The target is a GSKIP domain-containing protein from Ogataea.

Target sequence: MDQYYELQQVTREYDEGSFFSKIEVDKNELQIDLTTLECEHYIVKVCENGWYTNTSTQYFPTFESLANHISPRFQQQWLIRVNEKLHAI

Starting binder sequence: SFEEIFERILKILEEDYGEFSEFIKEILRKAFFKAVEELGKEKPLTREEMAKVLEILVEEIKGIMKKN

The predicted pose of the binder on its target:
């Protein structure tokens, strides 16, 4: 697995302002420095077992599952996007 | 049909959560049809009703992940 590539893909998919207050890849530390819309700070990493944070005791299978777990406002925005996909004309 | 809607929802959720086991899919199916029945199963869901159904499904997924 290319950890840096996986981290980069996430920052390209989820932009600041809509989903997060800040999302930035640190290549040297191989992590995402994340500030949620709730203004909570997380260090996010990925390994063969999944996605995790500096406060997490569990691995998540995807970035989205982790984000839905830690940020109710991320979940709100993500569900709007899912709903749009279901009602696309 | 609501079966077709559920299958579309499942595909979209699996894009972002990964493939669900058949056991998890059955739990989600039961939750979906229960929620739809409570909202009025004879008409299309509004965007607001769909949002409520989607939230129920995601909360089920989060509950399953917590137990594992």
């Amino acid at each position: 697995m290319d950890q840096y590539y996986e981290l980069q893909q996430v920052t390209r998919e989820y932009d600041e302002g809509s989903f997060f207050s800040k999302i930035e890849v640190d290549k040297n530390e191989l992590q995402i420095d994340l500030t949620t819309l709730e203004c909570e700070h997380y260090i996010v990493k990925v390994c063969e077992n999944g996605w995790y944070t500096n406060t997490s005791t569990q691995y998540f299978p995807t970035f989205e599952s982790l984000a839905n777990h830690i940020s109710p406002r991320f979940q709100q925005q993500w569900l709007i996007r899912v709903n749009e996909k279901l009602h696309a004309i | 049909s609501f079966e077709e809607i559920f299958e579309r929802i499942l595909k979209i959720l699996e894009e972002d959560y990964g493939e669900f086991s058949e056991f998890i899919k059955e739990i989600l199916r039961k939750a979906f049809f229960k929620a739809v029945e409570e909202l009025g199963k004879e008409k299309p869901l509004t965007r607001e009703e769909m949002a409520k159904v989607l939230e129920i499904l995601v909360e089920e997924i989060k509950g399953i992940m917590k137990k594992n």

However plausible they seem, the structures and binding effects described here are all computed, not measured.

## Trial 1

What happens when the starting binder takes the changes G18I and L45Q?

Prediction: The pair is computed to be highly unfavorable. Both positions lie in binder loops, where Gly18 only grazes the target's Thr62 and Leu45 has no lasting contact. The variant cannot be placed reliably on the target. The old contacts do not explain this, though a loop may need glycine's flexibility.

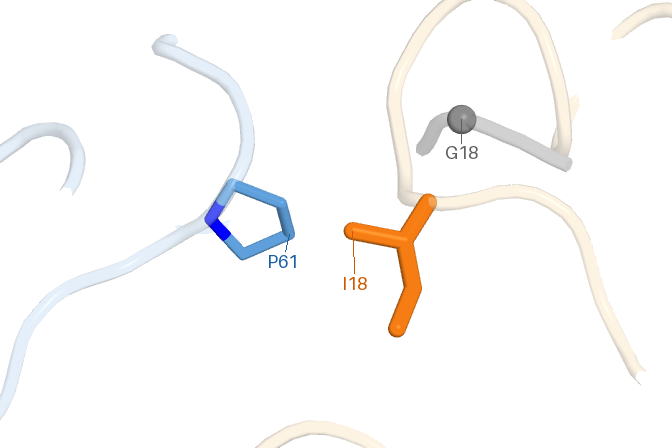
G18I near target Pro61, with the old side chain in gray, the new one in orange and the target in blue. Only one of the repeated predictions is pictured each time, with dashes for its possible hydrogen bonds; some don't hold up in repeat predictions, and the text doesn't count them.

## Trial 2

How does the starting design fare with I9L in helix 1 and M50P in helix 3?

Prediction: It comes out far behind. Binder Ile9 originally rests on target Leu86, and binder Met50 on target Asn83, Leu86 and His87. Neither replacement holds a steady contact, and the binder sits differently. Proline lacks the backbone hydrogen that a helix uses, making it the likelier culprit, although the changes are not tested separately.

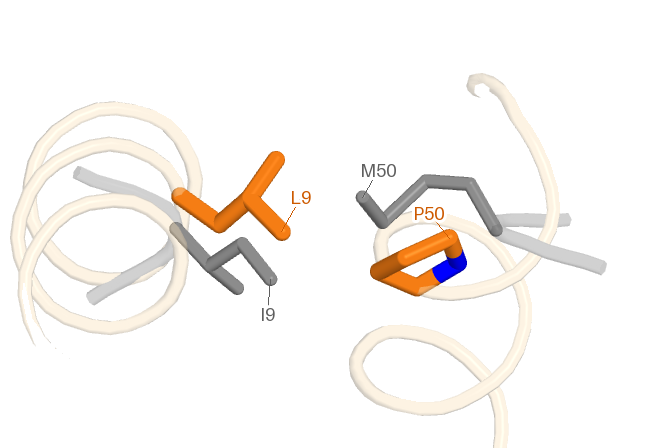
M50P and I9L, with the old binder overlaid on the new pose and no target residue near enough to draw.

## Trial 3

Do two conservative changes in helix 1, D16E and Y17F, help or hurt?

Prediction: The variant is expected to be a much weaker binder than the start. Binder Asp16 hydrogen-bonds to target Trp78, while binder Tyr17 lies against target Ser65, Asn68 and Trp78 and hydrogen-bonds to Asn68. Glutamate moves the charge one carbon outward, and phenylalanine drops the hydroxyl. No dependable binding arrangement emerges, which suggests that this patch is sensitive to geometry.

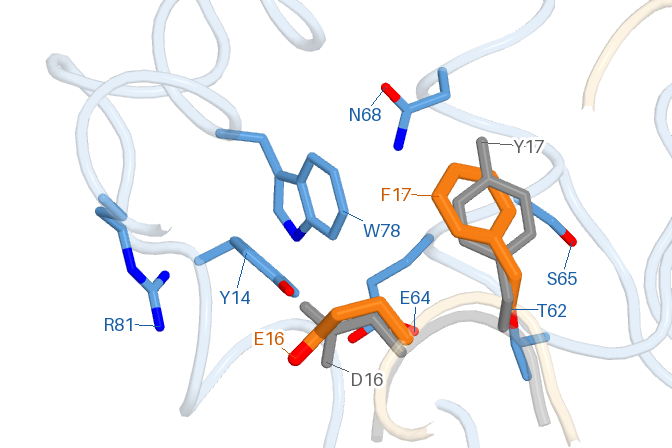
D16E and Y17F among target Thr62, Glu64, Ser65, Asn68 and Trp78.

## Trial 4

What about L54H and E55L, side by side in helix 3?

Prediction: This design is far inferior to the start by the score. Binder Leu54 nestles among target Val82, Asn83 and Leu86, and binder Glu55 leans on target Leu79. The variant's placement is uncertain. Polar histidine plausibly suits the largely hydrophobic site poorly, whatever the neighboring leucine might offer.

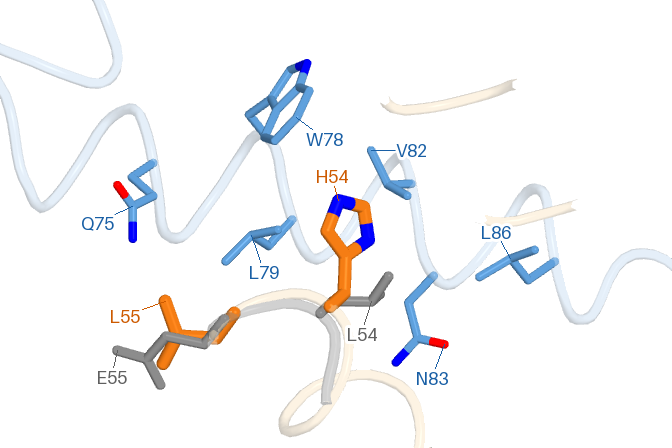
L54H and E55L beside target Leu79, Val82, Asn83 and Leu86.

## Trial 5

Suppose all three helices change, through I9L, D16E, E37K and R47E. What follows?

Prediction: The variant comes out well behind the start, with no trustworthy pose. Binder Glu37 has no regular partner on the target, but the other changes affect contacts with target Leu86, Trp78 and His87. Two of the four also reverse a charge, so there are several possible causes.

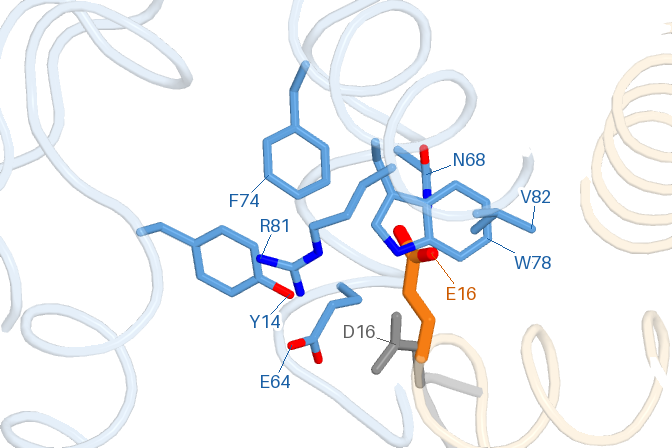
D16E with target Glu64, Asn68, Trp78 and Arg81.

## Trial 6

Where do D16E, M50L, E59A and K62M leave the design?

Prediction: Together they are computed to be strongly unfavorable. In the starting binder, Glu59 and Lys62 of helix 3 both hydrogen-bond to target Gln75, a role that alanine and methionine are ill equipped to fill. That may contribute, but binder positions 16 and 50 also change shape, and the modelled complex is too uncertain to interpret.

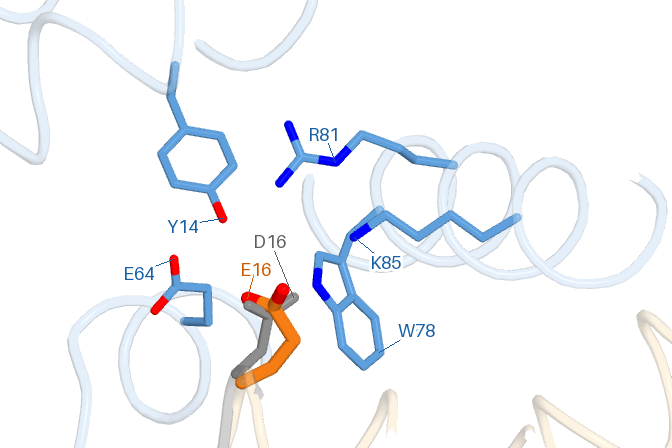
D16E near target Glu64, Trp78, Arg81 and Lys85.

## Trial 7

How do D16E and Y17F behave alongside R47K and E55Q?

Prediction: A much weaker binder than the start is expected. Binder Glu16 and Phe17 still touch target Trp78, but their predecessors' hydrogen bonds to target Trp78 and Asn68 are gone. Binder Lys47 does not reach target His87, binder Ile12 and Glu15 lose target Lys85, and binder Lys62 loses target Gln75.

New hydrogen bonds do form, from binder Gln55 to target Gln75 and between the backbones of binder Glu16 and target Ser65. They apparently cannot offset the losses.

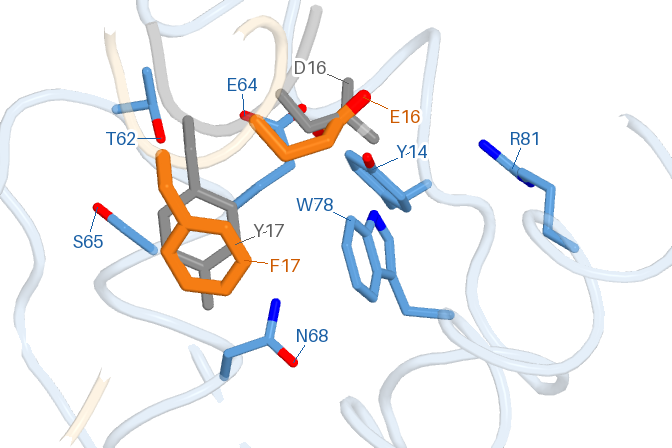
D16E and Y17F facing target Thr62, Ser65, Asn68 and Trp78.

## Trial 8

What if Y17F is paired with A51Y in helix 3?

Prediction: This variant comes out ahead of the start and becomes the best design so far, carrying both changes forward. Binder Ala51 only brushes target Asn83, whereas tyrosine reaches target Leu79 and Ile80. Binder Phe17 keeps the ring's packing but gives up the hydrogen bond to target Asn68.

Elsewhere, binder Glu15 loses its salt bridge to target Lys85, and binder Met65 leaves target Phe60. Covering two hydrophobic side chains with a large ring is a plausible source of the gain, though A51Y is not tested alone.

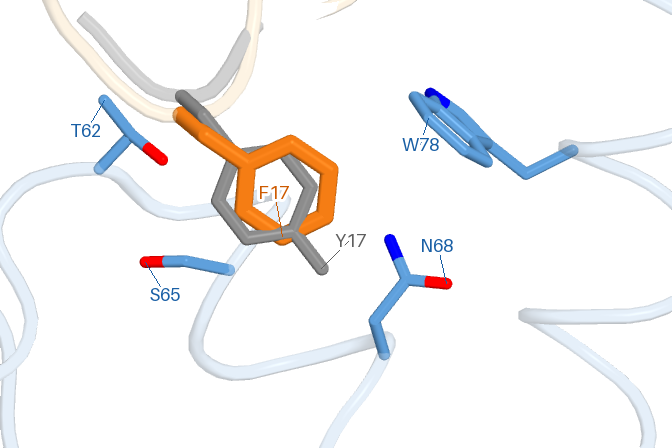
Y17F with target Thr62, Ser65, Asn68 and Trp78.

## Trial 9

On this new background, what do Y51I and L54V do?

Prediction: The result is inferior by the score. Binder Ile51 keeps target Leu79 but trades Ile80 for Asn83. Binder Val54 touches only target Leu79, leaving the Val82, Asn83 and Leu86 patch that leucine covers. Binder Arg47 and Met50 also lose contacts nearby. Despite gains elsewhere, the smaller side chains seem to fit the target helix less fully.

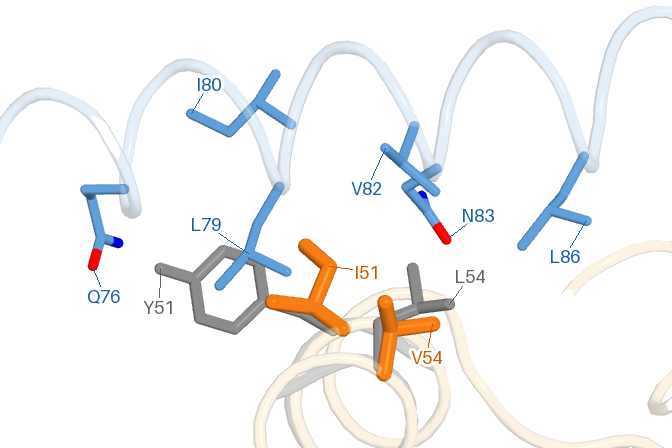
L54V and Y51I along target Leu79, Ile80, Val82, Asn83 and Leu86.

## Trial 10

Which way do Y51M and V58Q move the best design so far?

Prediction: They are computed to be very unfavorable, and no convincing pose remains. Methionine replaces the binder ring that covers target Leu79 and Ile80. Glutamine puts a longer, polar side chain where binder Val58 meets target Gln75 and Trp78. Either could disturb the nonpolar packing of helix 3.

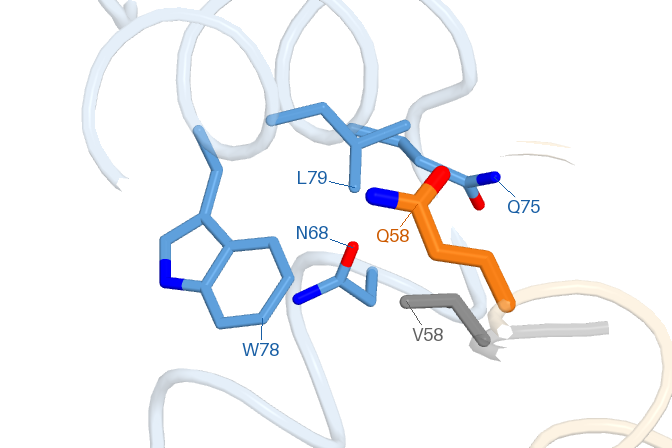
V58Q beside target Asn68, Gln75, Trp78 and Leu79.

## Trial 11

What is the effect of removing two positive charges with R8F and K62A?

Prediction: The variant is expected to be a far weaker binder. In the best design so far, Arg8 only skims target Leu86 and Ile89, while binder Lys62 hydrogen-bonds to target Gln75. Losing that bond or shifting the charge balance could matter, but without a reliable complex the cause stays open.

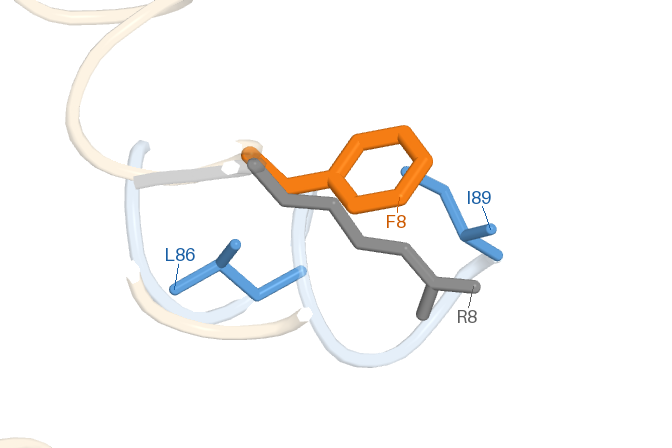
R8F near target Leu86 and Ile89.

## Trial 12

How does the combination R8M, D16S, R47E and V58P compare?

Prediction: It comes out far behind the best design so far and finds no settled position on the target. Serine cannot keep the salt bridge that binder Asp16 now makes with target Arg81. Proline may distort helix 3 where it meets target Trp78, and both binder arginines near the target's C-terminal end are replaced. No single change can be blamed.

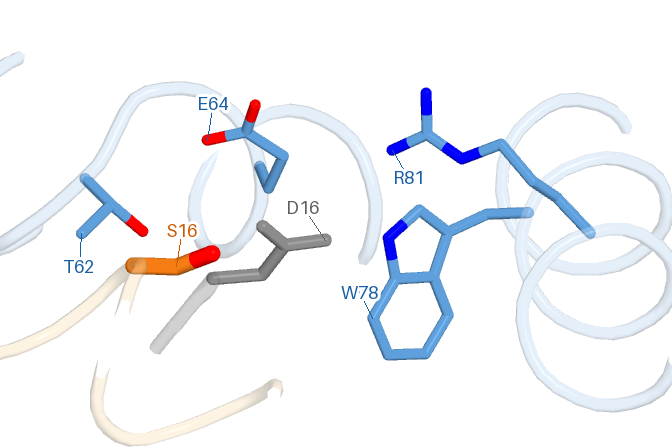
D16S among target Thr62, Glu64, Trp78 and Arg81.

## Trial 13

What comes of placing two glutamates in helix 1, with I12E and D16E?

Prediction: By the score, the variant is greatly inferior to the best design so far. Binder Ile12 sits against target Val82, Lys85 and Leu86. Glutamate might pair with that lysine, but would also bring a charge against two hydrophobic side chains. The pose is uncertain, and D16E clouds the interpretation.

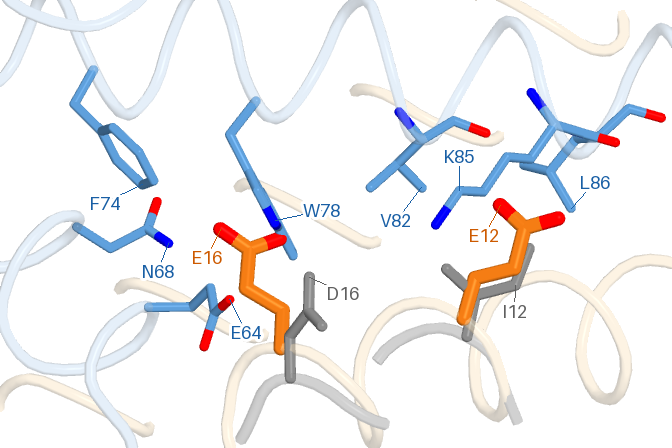
D16E and I12E opposite target Glu64, Trp78, Val82, Lys85 and Leu86.

## Trial 14

And if I12E comes with E59A instead?

Prediction: This pair is also computed to be highly unfavorable, again without a credible pose. Binder Asp16 is intact this time, which strengthens the suspicion that position 12 needs a nonpolar side chain. However, alanine at binder position 59 also removes a hydrogen-bond partner for target Gln75.

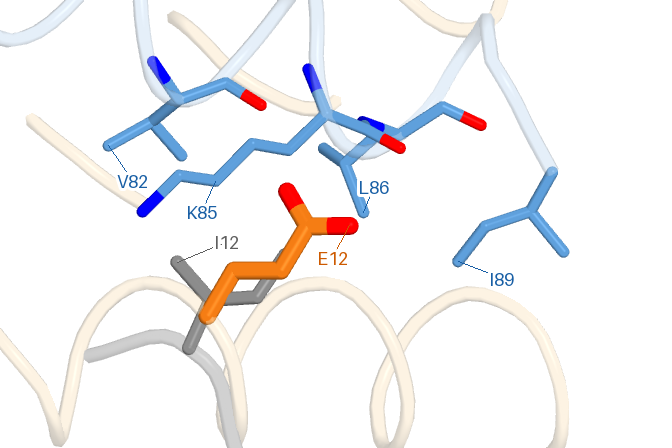
I12E with target Val82, Lys85, Leu86 and Ile89.

## Trial 15

What do D16E, F17Y, Y51A and K62L amount to?

Prediction: They give what is expected to be a much weaker binder than the best design so far. Two changes restore starting residues, so this is the original binder with D16E and K62L. It lacks the ring over target Leu79 and Ile80 and alters partners of target Trp78 and Gln75. Any of these could contribute, and the new contacts cannot be read with confidence.

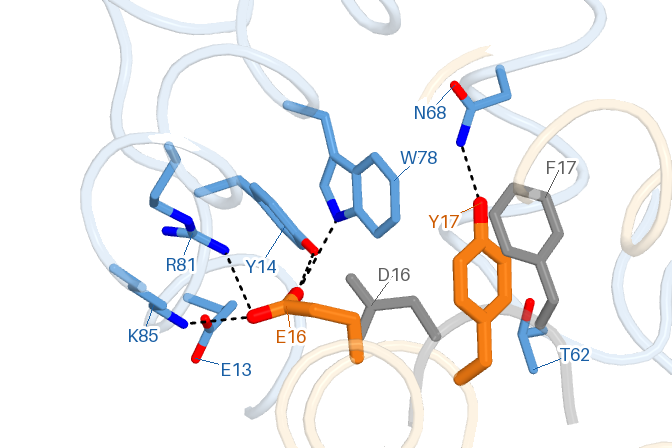
D16E and F17Y near target Thr62, Asn68, Trp78 and Arg81.

## Trial 16

How does the design respond to E4K, I12V, E22P and M65H?

Prediction: The set is computed to be favorable, and all four changes pass into the best design so far. Binder Val12 keeps isoleucine's contacts with target Val82, Lys85 and Leu86. In helix 3, binder His65 meets target Phe60, whereas methionine lies on target Pro61 and Ser65. Binder Glu15 regains its salt bridge to target Lys85, while binder Val58 loses target Gln75.

Binder positions 4 and 22 have no persistent target contact before or after. Proline may be tolerated at 22 because it lies near the start of helix 2. Credit cannot be divided among the four.

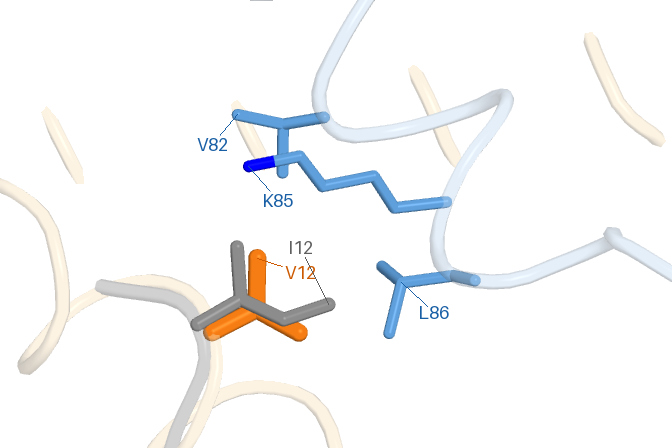
I12V against target Val82, Lys85 and Leu86.

## Trial 17

What happens with F17Y in helix 1 and K66A in helix 3?

Prediction: The variant is superior by the score to the best design so far, and both changes are kept. Binder Phe17 touches target Asn68 and Trp78; tyrosine keeps Trp78, adds target Ser65 and hydrogen-bonds to Asn68. Binder position 66 makes no steady contact in either form. The hydroxyl is an attractive explanation, though alanine could also help by stabilizing its helix.

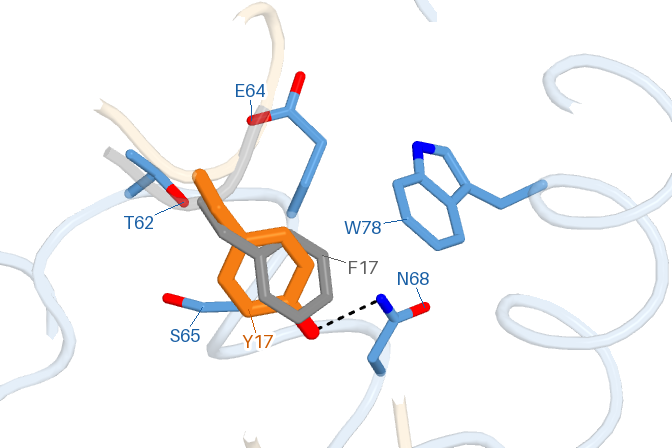
F17Y among target Thr62, Glu64, Ser65, Asn68 and Trp78.

## What the target asks of a binder

The overall best design is that of trial 17, which comes out far ahead of the start in the prediction. It carries E4K, I12V, E22P, A51Y, M65H and K66A.

Final binder sequence: SFEKIFERILKVLEEDYGEFSPFIKEILRKAFFKAVEELGKEKPLTREEMYKVLEILVEEIKGIHAKN

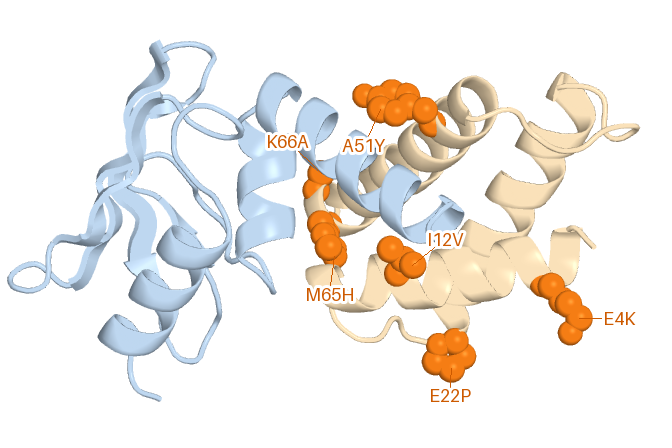
The whole final complex, with the target in pale blue, the binder in pale orange and side chains that differ from the start as orange spheres.

The predictions favor a hydrophobic face, built from binder helices 1 and 3, against target Trp78, Leu79, Ile80, Val82 and Leu86. On the binder, that means Ile9, valine or isoleucine at 12, Leu13, Met50, Leu54 and Val58, with a large ring such as tyrosine at 51.

Around this face, they favor well-placed polar groups. Binder Asp16 hydrogen-bonds to target Trp78, binder Glu15 pairs with target Lys85, and binder Glu59 and Lys62 share target Gln75. Binder Arg8 and Arg47 meet target Leu86 and His87. Binder position 17 suits an aromatic ring, with tyrosine adding a hydrogen bond to target Asn68.

Because every trial combines changes, the cautions are inferences. The predictions favor keeping the binder's loop glycine at 18 and aspartate at 16, where even glutamate appears only in much poorer designs. They also favor avoiding a charge at 12, smaller or polar side chains at 54, glutamine at 58, and proline along the contact face of helix 3.